Q: A cysteine lies in a loop just ahead of a helix on this target, a peroxiredoxin from Microbacteriaceae, and a helical minibinder is modelled against the surrounding surface.

Target: MQARTTPIAPGDTVPRFELTRPDDAPVELRELLDADRTLLYFMRTPTCPVCHAHLRQMERTEVEDVALAERLVVIVPGDAQDTANVAARHPLLSGRIVGSLDAHAAVGLFVRAGLQQSGSFVVDQSGTVLTARTATVPVNAYREAEAIGCLTAAGRGNIPTQ

Starting binder: SRRERIRERFRREARDLLRIAERLLERLPEDRPELEEAREVLEEIIREYSENIEEFLDFFDKYGDEEYLEDVIRELRDDLKKFEDLQ

Here is the predicted structure of the unmutated complex.
Amino acid sequence: MQARTTPIAPGDTVPRFELTRPDDAPVELRELLDADRTLLYFMRTPTCPVCHAHLRQMERTEVEDVALAERLVVIVPGDAQDTANVAARHPLLSGRIVGSLDAHAAVGLFVRAGLQQSGSFVVDQSGTVLTARTATVPVNAYREAEAIGCLTAAGRGNIPTQ
Amino acid sequence: SRRERIRERFRREARDLLRIAERLLERLPEDRPELEEAREVLEEIIREYSENIEEFLDFFDKYGDEEYLEDVIRELRDDLKKFEDLQ
Repeated sequence: MQARTTPIAPGDTVPRFELTRPDDAPVELRELLDADRTLLYFMRTPTCPVCHAHLRQMERTEVEDVALAERLVVIVPGDAQDTANVAARHPLLSGRIVGSLDAHAAVGLFVRAGLQQSGSFVVDQSGTVLTARTATVPVNAYREAEAIGCLTAAGRGNIPTQ
Repeated sequence: SRRERIRERFRREARDLLRIAERLLERLPEDRPELEEAREVLEEIIREYSENIEEFLDFFDKYGDEEYLEDVIRELRDDLKKFEDLQ
């Protein structure tokens, strides 16, 4: 997989990359995009403290009376063991947590000064990016109001511009 | 109150770490082009944490997640360690 020179942006399609479940079973991203719109959350590292705080917040979140987990995919930059460790800490998200060694680079989340970028992307069922948020500092990787706003906009007749 | 004491402790700890970050930034050699990315990232750390203090506190208030503020402090401290040994 060739690394990108810029992050994916609204209008781009999320590229193909290898994903594995916590039990090391392969999965394709599109198999996880059942909802009209899905939040993709790319962790900085498997142990990132703020990333885990975001996951705790996501475990407690409902969107239109349905758990956010139904519209969420968490991407762990790591192997199957790293992925399993993250999933064990967040049982309400465990079916939505996958790992990859290549996905971060594929979407243009770079390493800057030894710090891995993280981010949030809302995509439709085809993997087309609707919103993109990239962050070198992980406190900025997720904004709940922004994500929920985009997740709920599909059925309302207004299409947000970036 | 206990909540207010937690909030004030977080503000103090964040401010102390950001002061350290500013000193690390001041110490970076200006004549080393290979350190420009490190300078940019450290500047981004300082900006993003200082501009978002109240948002971190609002998250704590909304969810009652005492661990969250500790996680933010730990993340900031760990990130700054990446810059401590730069010449």

What kind of evidence is there for the effect of a mutation?

A: Every structure and outcome here is computed, and none is measured. Each design mutates the binder and is compared with the working design, the best so far, which at first is the starting sequence.

Q: What does Glu40→Tyr + Val41→His + Arg74→Ile do?

A: Predicted affinity decreases sharply. On the binder's second helix, Glu40 and Glu44 both lose salt bridges to the target's Arg112. Val41 rests against the target's Arg112, Ala113 and Thr136, whereas histidine meets Leu115 and Thr136. Ile74 keeps the contact with the target's Pro49, so the disturbance around Arg112 is the likelier cause.

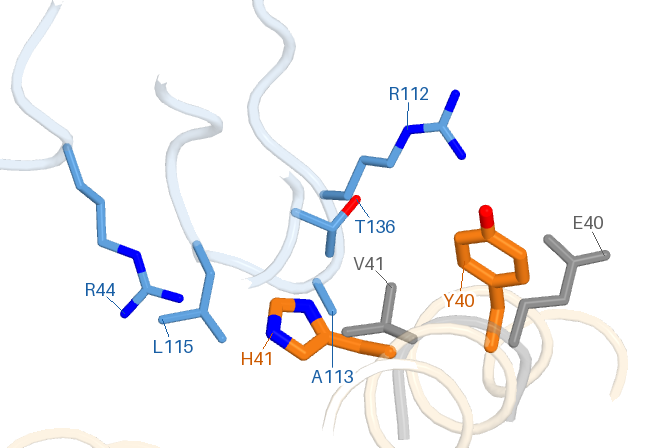
Val41→His and Glu40→Tyr near the target's Arg112, Ala113 and Thr136, with old side chains gray, new ones orange and target residues blue. Throughout, dashed lines are the polar contacts of just the one model drawn; the discussion ignores those that don't recur across predictions.

Q: And Asp65→Gln + Asp79→Glu + Lys82→Glu?

A: Predicted binding is essentially unchanged. The binder's loop residue 65 gives up its salt bridge to the target's Arg56. On the third helix, Glu79 no longer pairs with the target's Arg44, though it stays acidic and, like Glu82, still touches the target's Leu115. Neither bridge appears indispensable.

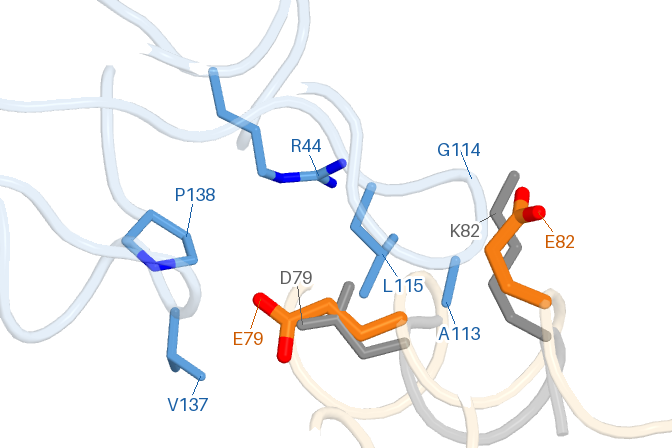
Asp79→Glu and Lys82→Glu beside the target's Arg44, Gly114 and Leu115.

Q: How does Glu75→Asp fare?

A: It leaves predicted affinity about where it was. Glu75, on the third helix, forms a salt bridge with the target's Arg44, hydrogen bonds to the Val50 backbone and lies against Val50 and Pro138. The shorter aspartate loses Arg44 and Pro138, but keeps the hydrogen bond and touches Pro49.

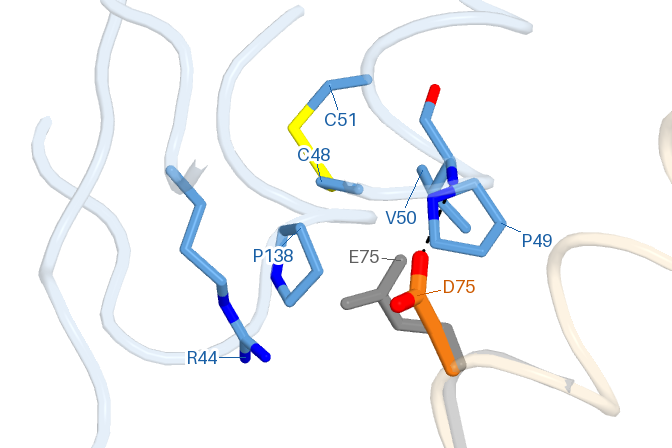
Glu75→Asp with the target's Arg44, Pro49, Val50 and Pro138.

Q: What about Asp79→His?

A: This mutation is expected to hurt. Histidine touches the target's Arg44, Leu115 and Pro138, but the salt bridge goes, as does the hydrogen bond from the binder's Glu75 to the target's Val50. Since glutamate was tolerated without a bridge, negative charge near Arg44 may matter more than one exact pairing.

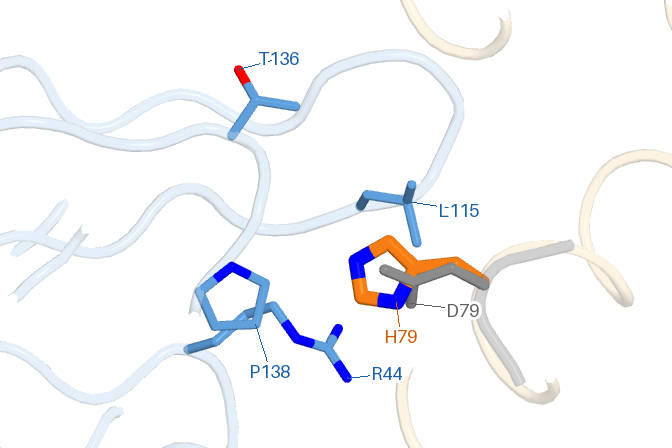
Asp79→His among the target's Arg44, Leu115 and Pro138.

Q: What follows from Glu37→Ala + Ala38→His + Asp79→Thr?

A: Predicted binding is reduced. Ala37, on the second helix, cannot make glutamate's hydrogen bond to the backbone of the target's Ala113, although His38 now leans on that residue. Thr79 retains the target's Leu115 but loses Arg44, and the binder's Glu75 again lets go of Val50. Either region could be responsible.

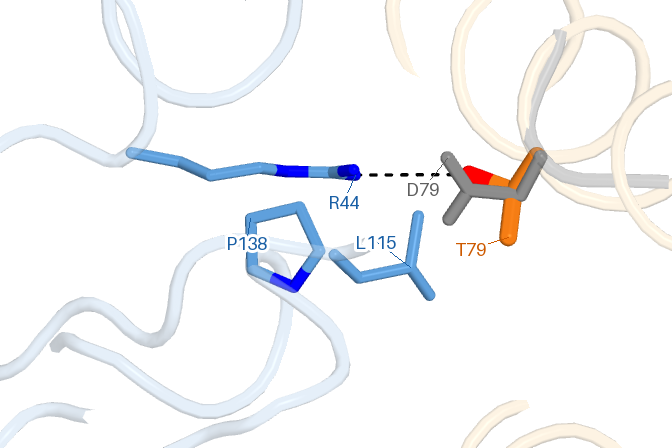
Asp79→Thr near the target's Arg44, Leu115 and Pro138.

Q: And Glu37→Gln + Asp71→Leu + Asp79→Tyr?

A: There is a large decrease in predicted affinity. Gln37 preserves the hydrogen bond to the target's Ala113, but Leu71 and Tyr79 remove the third helix's salt bridges to the target's Arg56 and to Arg44, respectively. The binder's Phe83 also comes off the target's Leu115. Trading acids for bulky, uncharged groups probably suits this arginine-rich surface poorly.

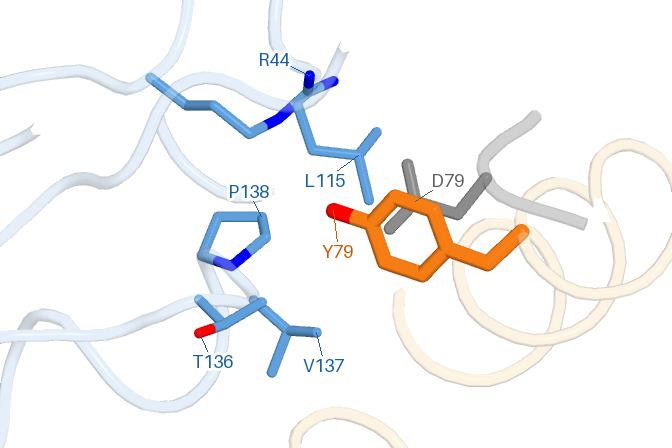
Asp79→Tyr with the target's Arg44, Leu115 and Pro138.

Q: What happens with Glu37→Lys + Glu44→Lys + Tyr63→Trp?

A: Together they are expected to hurt. Lys37 puts positive charge beside the target's Arg112, which loses its salt bridges to binder positions 40 and 44. Trp63 covers more of the target, including Arg60 and Thr61, but lacks tyrosine's hydrogen bond to Glu144. The charge reversals are a plausible cause, though they are not isolated.

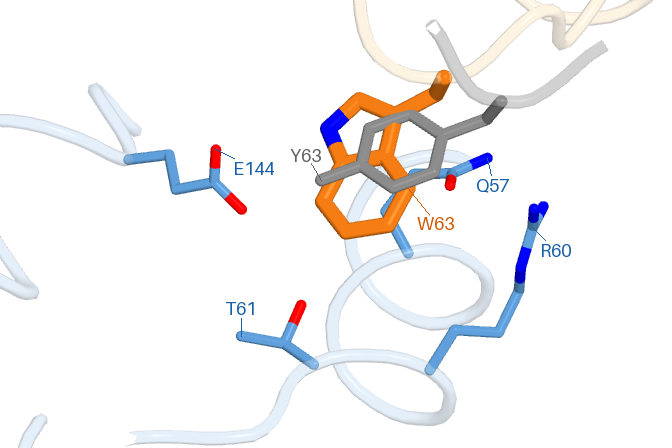
Tyr63→Trp against the target's Gln57, Arg60, Thr61 and Glu144.

Q: What does Glu67→Asp do?

A: Predicted binding is about the same. The binder's loop glutamate forms a salt bridge with the target's Arg56, which the shorter aspartate only grazes. The binder's Asp65 and Asp71 also pair with that arginine, perhaps making this bridge redundant.

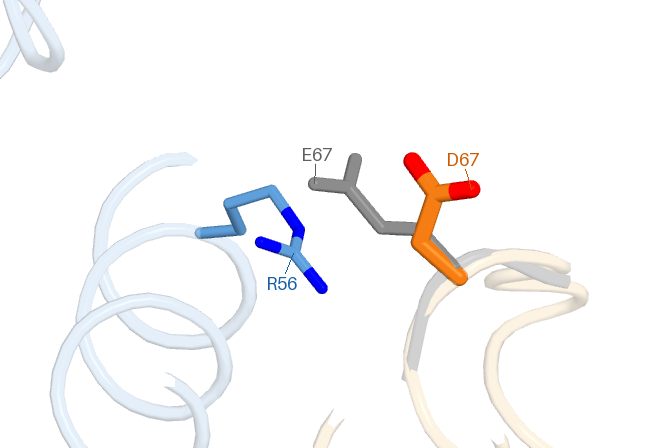
Glu67→Asp beside the target's Arg56.

Q: How about Glu37→Gln + Asp71→Ile + Glu75→Asn?

A: Predicted affinity holds roughly steady. Gln37 keeps its hydrogen bond to the target's Ala113. Ile71 exchanges the Arg56 salt bridge for nonpolar contact with the target's Val50, and Asn75 stays against Val50 and Pro138 without its predecessor's polar links. New hydrogen bonds from the binder's Glu48 to the target backbone at Thr136 and Val137 may compensate.

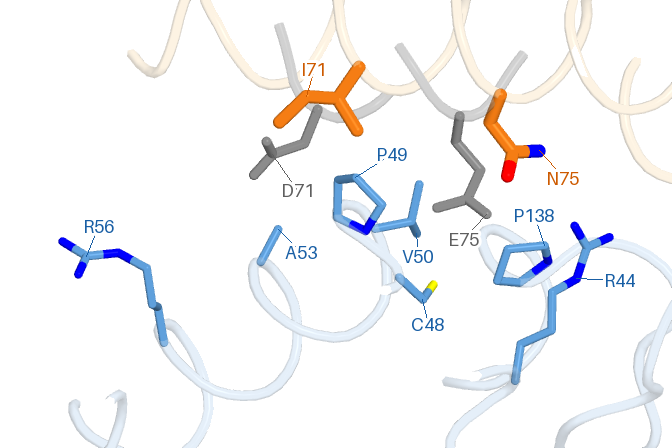
Glu75→Asn and Asp71→Ile around the target's Pro49, Val50, Arg56 and Pro138.

Q: And Glu37→Lys + Glu48→Val + Phe56→Tyr?

A: No real change in binding is predicted. On the second helix, Val48 still meets the target's Val137 and Asn140, minus the hydrogen bond to Asn140, and Tyr56 rests on Val139 as phenylalanine does. Lys37 is tolerated despite its closeness to the target's Arg112, suggesting it does not by itself explain the earlier loss with two lysines.

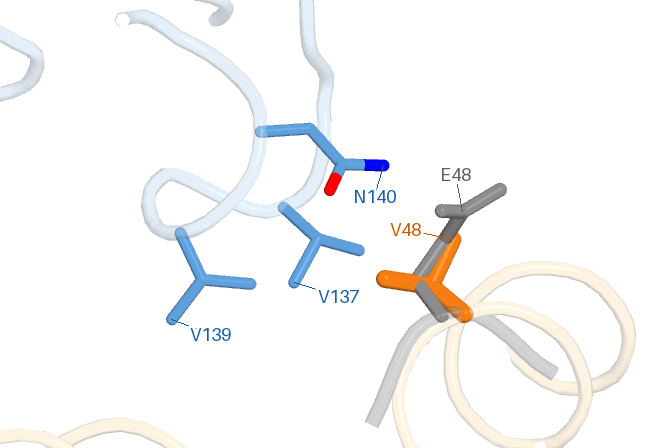
Glu48→Val beside the target's Val137, Val139 and Asn140.

Q: What comes of Lys62→Arg + Glu75→Trp + Lys82→Tyr?

A: Predicted binding is greatly reduced. Arg62 maintains the salt bridge to the target's Glu144, while Tyr82 shifts from the target's Leu115 to Gly114. Trp75 lies against the target's Arg44, Pro49, Pro138 and the loop cysteine, Cys48, losing glutamate's salt bridge and backbone hydrogen bond. The ring may be too large here, but it is not tested alone.

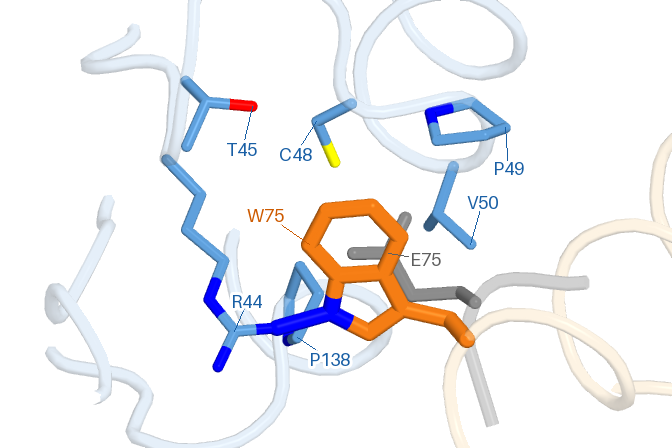
Glu75→Trp among the target's Arg44, Cys48, Pro49 and Pro138.

Q: What about Glu75→Gln?

A: Predicted affinity increases, and this becomes the working design. Glutamine gives up the salt bridge to the target's Arg44 while keeping the Val50 backbone hydrogen bond and the contacts with Val50 and Pro138. A neutral amide of the same length may be easier than a charge to bury between these nonpolar residues. The backbone of the binder's Tyr63 also gains a hydrogen bond to the target's Arg60.

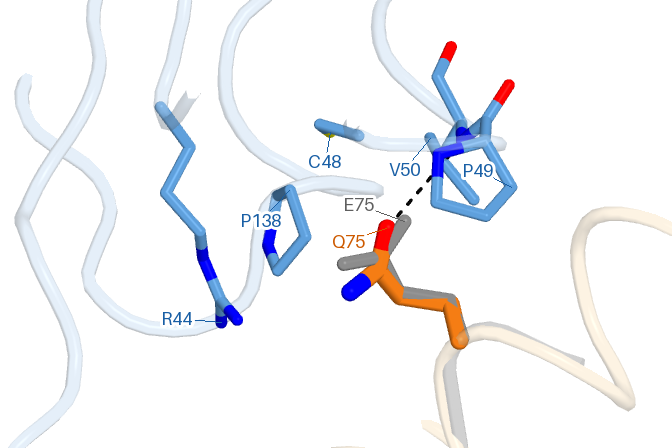
Glu75→Gln with the target's Arg44, Val50 and Pro138.

Q: With Gln75 in place, what does Phe59→Tyr do?

A: Predicted binding is effectively unchanged. Either ring on the second helix lies against the target's Gln57, and the hydroxyl finds no partner. The binder's Tyr63 loses its backbone bond to the target's Arg60 at no evident cost.

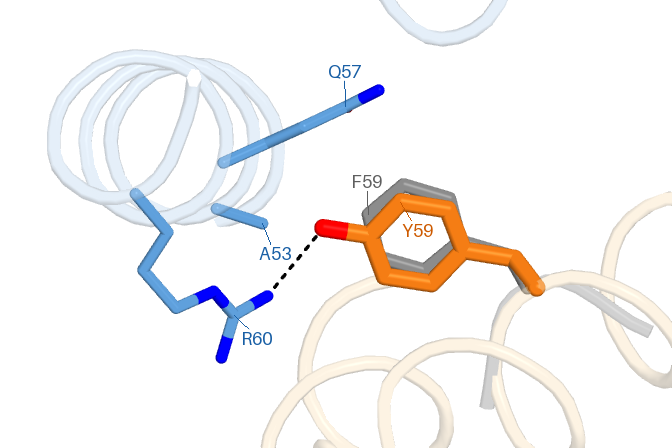
Phe59→Tyr near the target's Ala53, Gln57 and Arg60.

Q: And Ala21→Gly + Glu48→Thr + Tyr68→Lys?

A: Predicted binding is improved, so all three join Gln75 in the working design. Thr48 keeps the hydrogen bond to the target's Asn140 and touches Val139 as well as Val137, a fitting role for a side chain with both a hydroxyl and a methyl group. The binder's Glu44 moves from the target's Arg112 to the Thr136 backbone, while Glu37 takes up a salt bridge with Arg112. Lys68, in the loop, loses tyrosine's contact with the target's Ala53, and position 21, on the first helix, has no lasting target contact before or after. No single mutation can be credited.

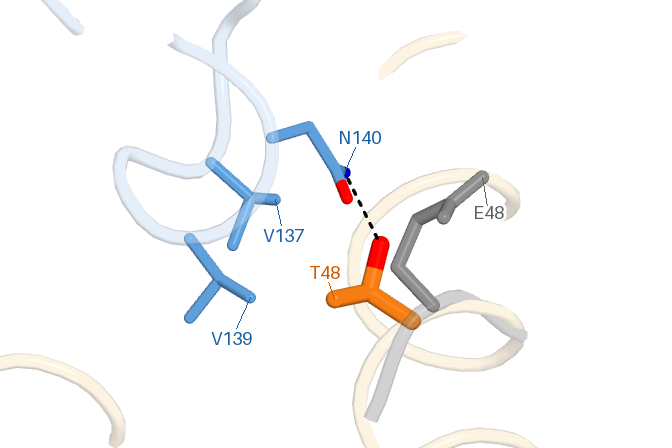
Glu48→Thr beside the target's Val137, Val139 and Asn140.

Q: How does Phe59→Tyr behave on this background?

A: Again, predicted affinity hardly moves. Phenylalanine now touches the target's Ala53, His54 and Gln57. Tyrosine keeps only Gln57 but adds a hydrogen bond to Arg60, apparently an even trade.

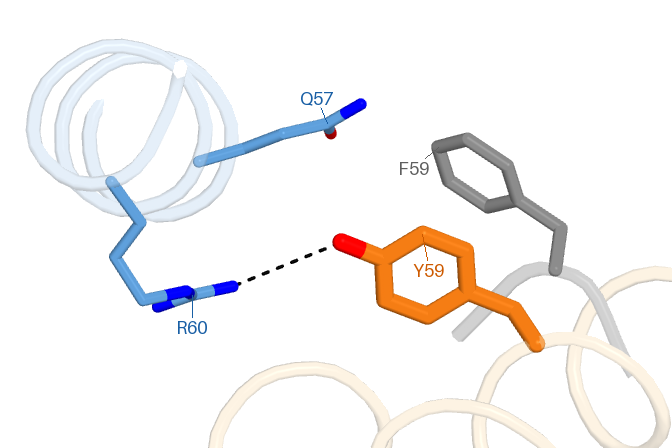
Phe59→Tyr near the target's Gln57 and Arg60, with the old binder laid onto the new pose.

Q: What about Phe56→Trp + Asp65→Glu + Glu66→Leu?

A: The combination is expected to hurt badly. The mutated residues' contacts barely explain it: Trp56 still meets the target's Val50 and Val139, Glu65 keeps salt bridges to Arg56 and Arg60, and position 66 had little contact to lose. However, the binder's Glu44 loses its backbone bonds to the target's Thr136 and Val137, so the larger ring might displace the helix.

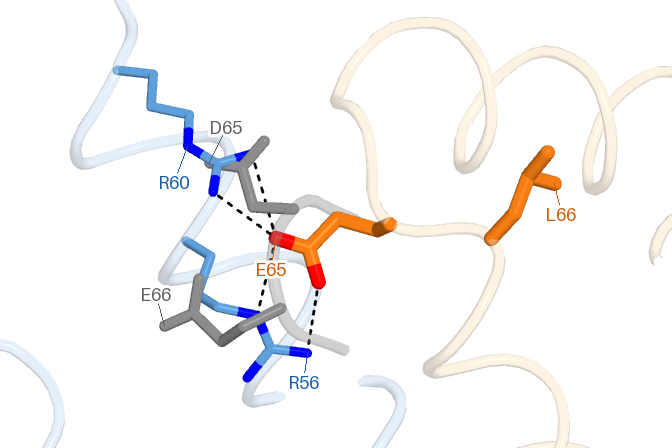
Asp65→Glu and Glu66→Leu near the target's Arg56 and Arg60, with the old binder laid onto the new pose.

Q: And Glu40→Met + Val41→Met + Phe56→His?

A: Predicted affinity decreases steeply. Met40 loses the salt bridge to the target's Arg112, Met41 extends valine's contacts to Leu115, and the more polar His56 keeps Val139 but loses Val50. The binder's Glu44 again leaves the target backbone. This echoes the earlier design that changed positions 40 and 41, though neither separates their effects.

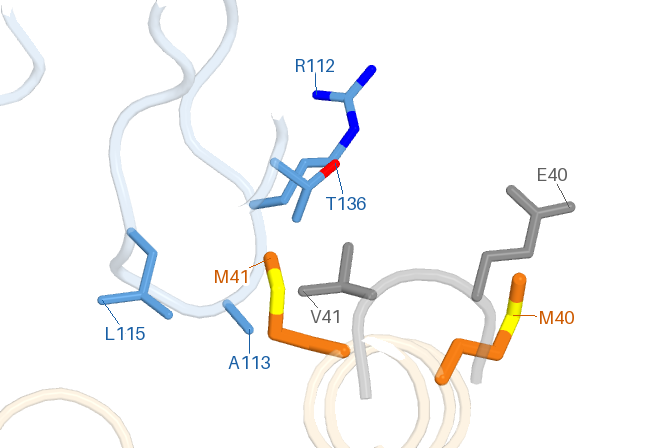
Val41→Met and Glu40→Met around the target's Arg112, Ala113, Leu115 and Thr136.

Q: What does Phe59→Asp do?

A: Predicted binding is nearly unchanged, although aspartate abandons the ring's contacts with the target's Ala53, His54 and Gln57. The binder's Glu44 swaps the target backbone for Arg112, and Asp71 gains a salt bridge to the target's Arg56. These may compensate, or the ring may contribute little.

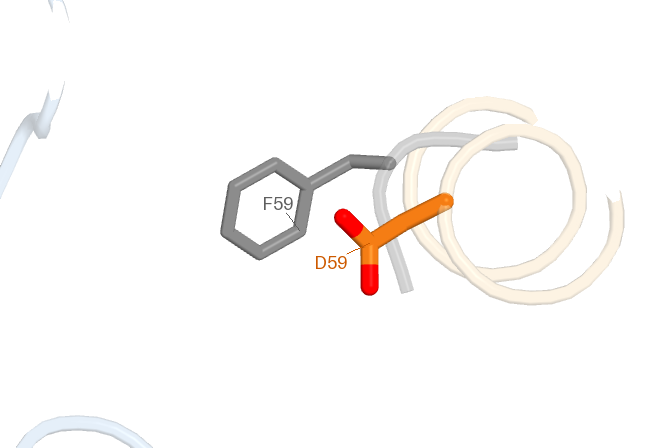
Phe59→Asp with the old binder laid onto the new pose and no target residue close enough to be drawn.

Q: Which design comes out best overall?

A: The one carrying Ala21→Gly + Glu48→Thr + Tyr68→Lys + Glu75→Gln. Its predicted affinity is higher than the starting binder's, and its interface is modelled with confidence.

Final binder: SRRERIRERFRREARDLLRIGERLLERLPEDRPELEEAREVLEEIIRTYSENIEEFLDFFDKYGDEEKLEDVIRQLRDDLKKFEDLQ

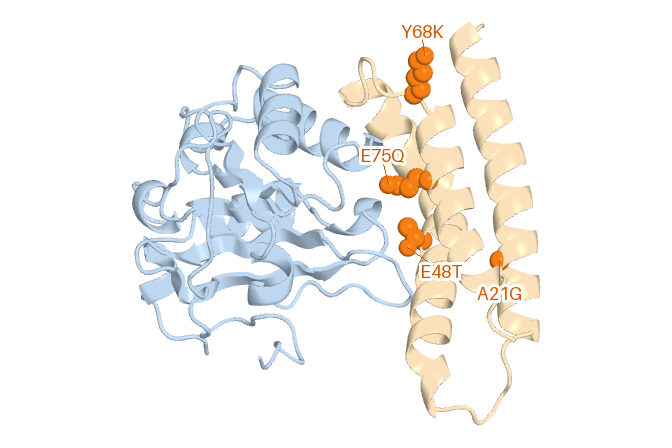
The whole final complex, with the target pale blue, the binder pale orange and side chains that differ from the start as orange spheres.

Q: What does this target want from a binder?

A: The predictions favor nonpolar packing bordered by acids that face the target's arginines. The binder's Tyr49 and Phe56 cover the target's Val139, Phe60 and Val72 meet its Pro49, and Phe83 rests on its Ala113 and Leu115, though of these only position 56 is varied. Near the target's Arg112, the favored designs keep an acid at binder position 40 and a compact valine at 41, with Glu44 reaching either that arginine or the nearby backbone. Position 79 prefers an acid near the target's Arg44.

Not every salt bridge is worth keeping. Neutral glutamine at binder position 75 is the only mutation predicted to help on its own, although it shows no persistent contact in the final model. Small, polar threonine at 48 suits the target's Val137, Val139 and Asn140, with the caveat that it arrives in company. Position 59 is permissive, and 37 accepts glutamine or lysine in some combinations.

The predictions argue against histidine at 79 and, less certainly because other mutations accompany them, against other non-acidic residues there, tryptophan at 75, tryptophan or histidine at 56, and replacing Glu40 and Val41 together.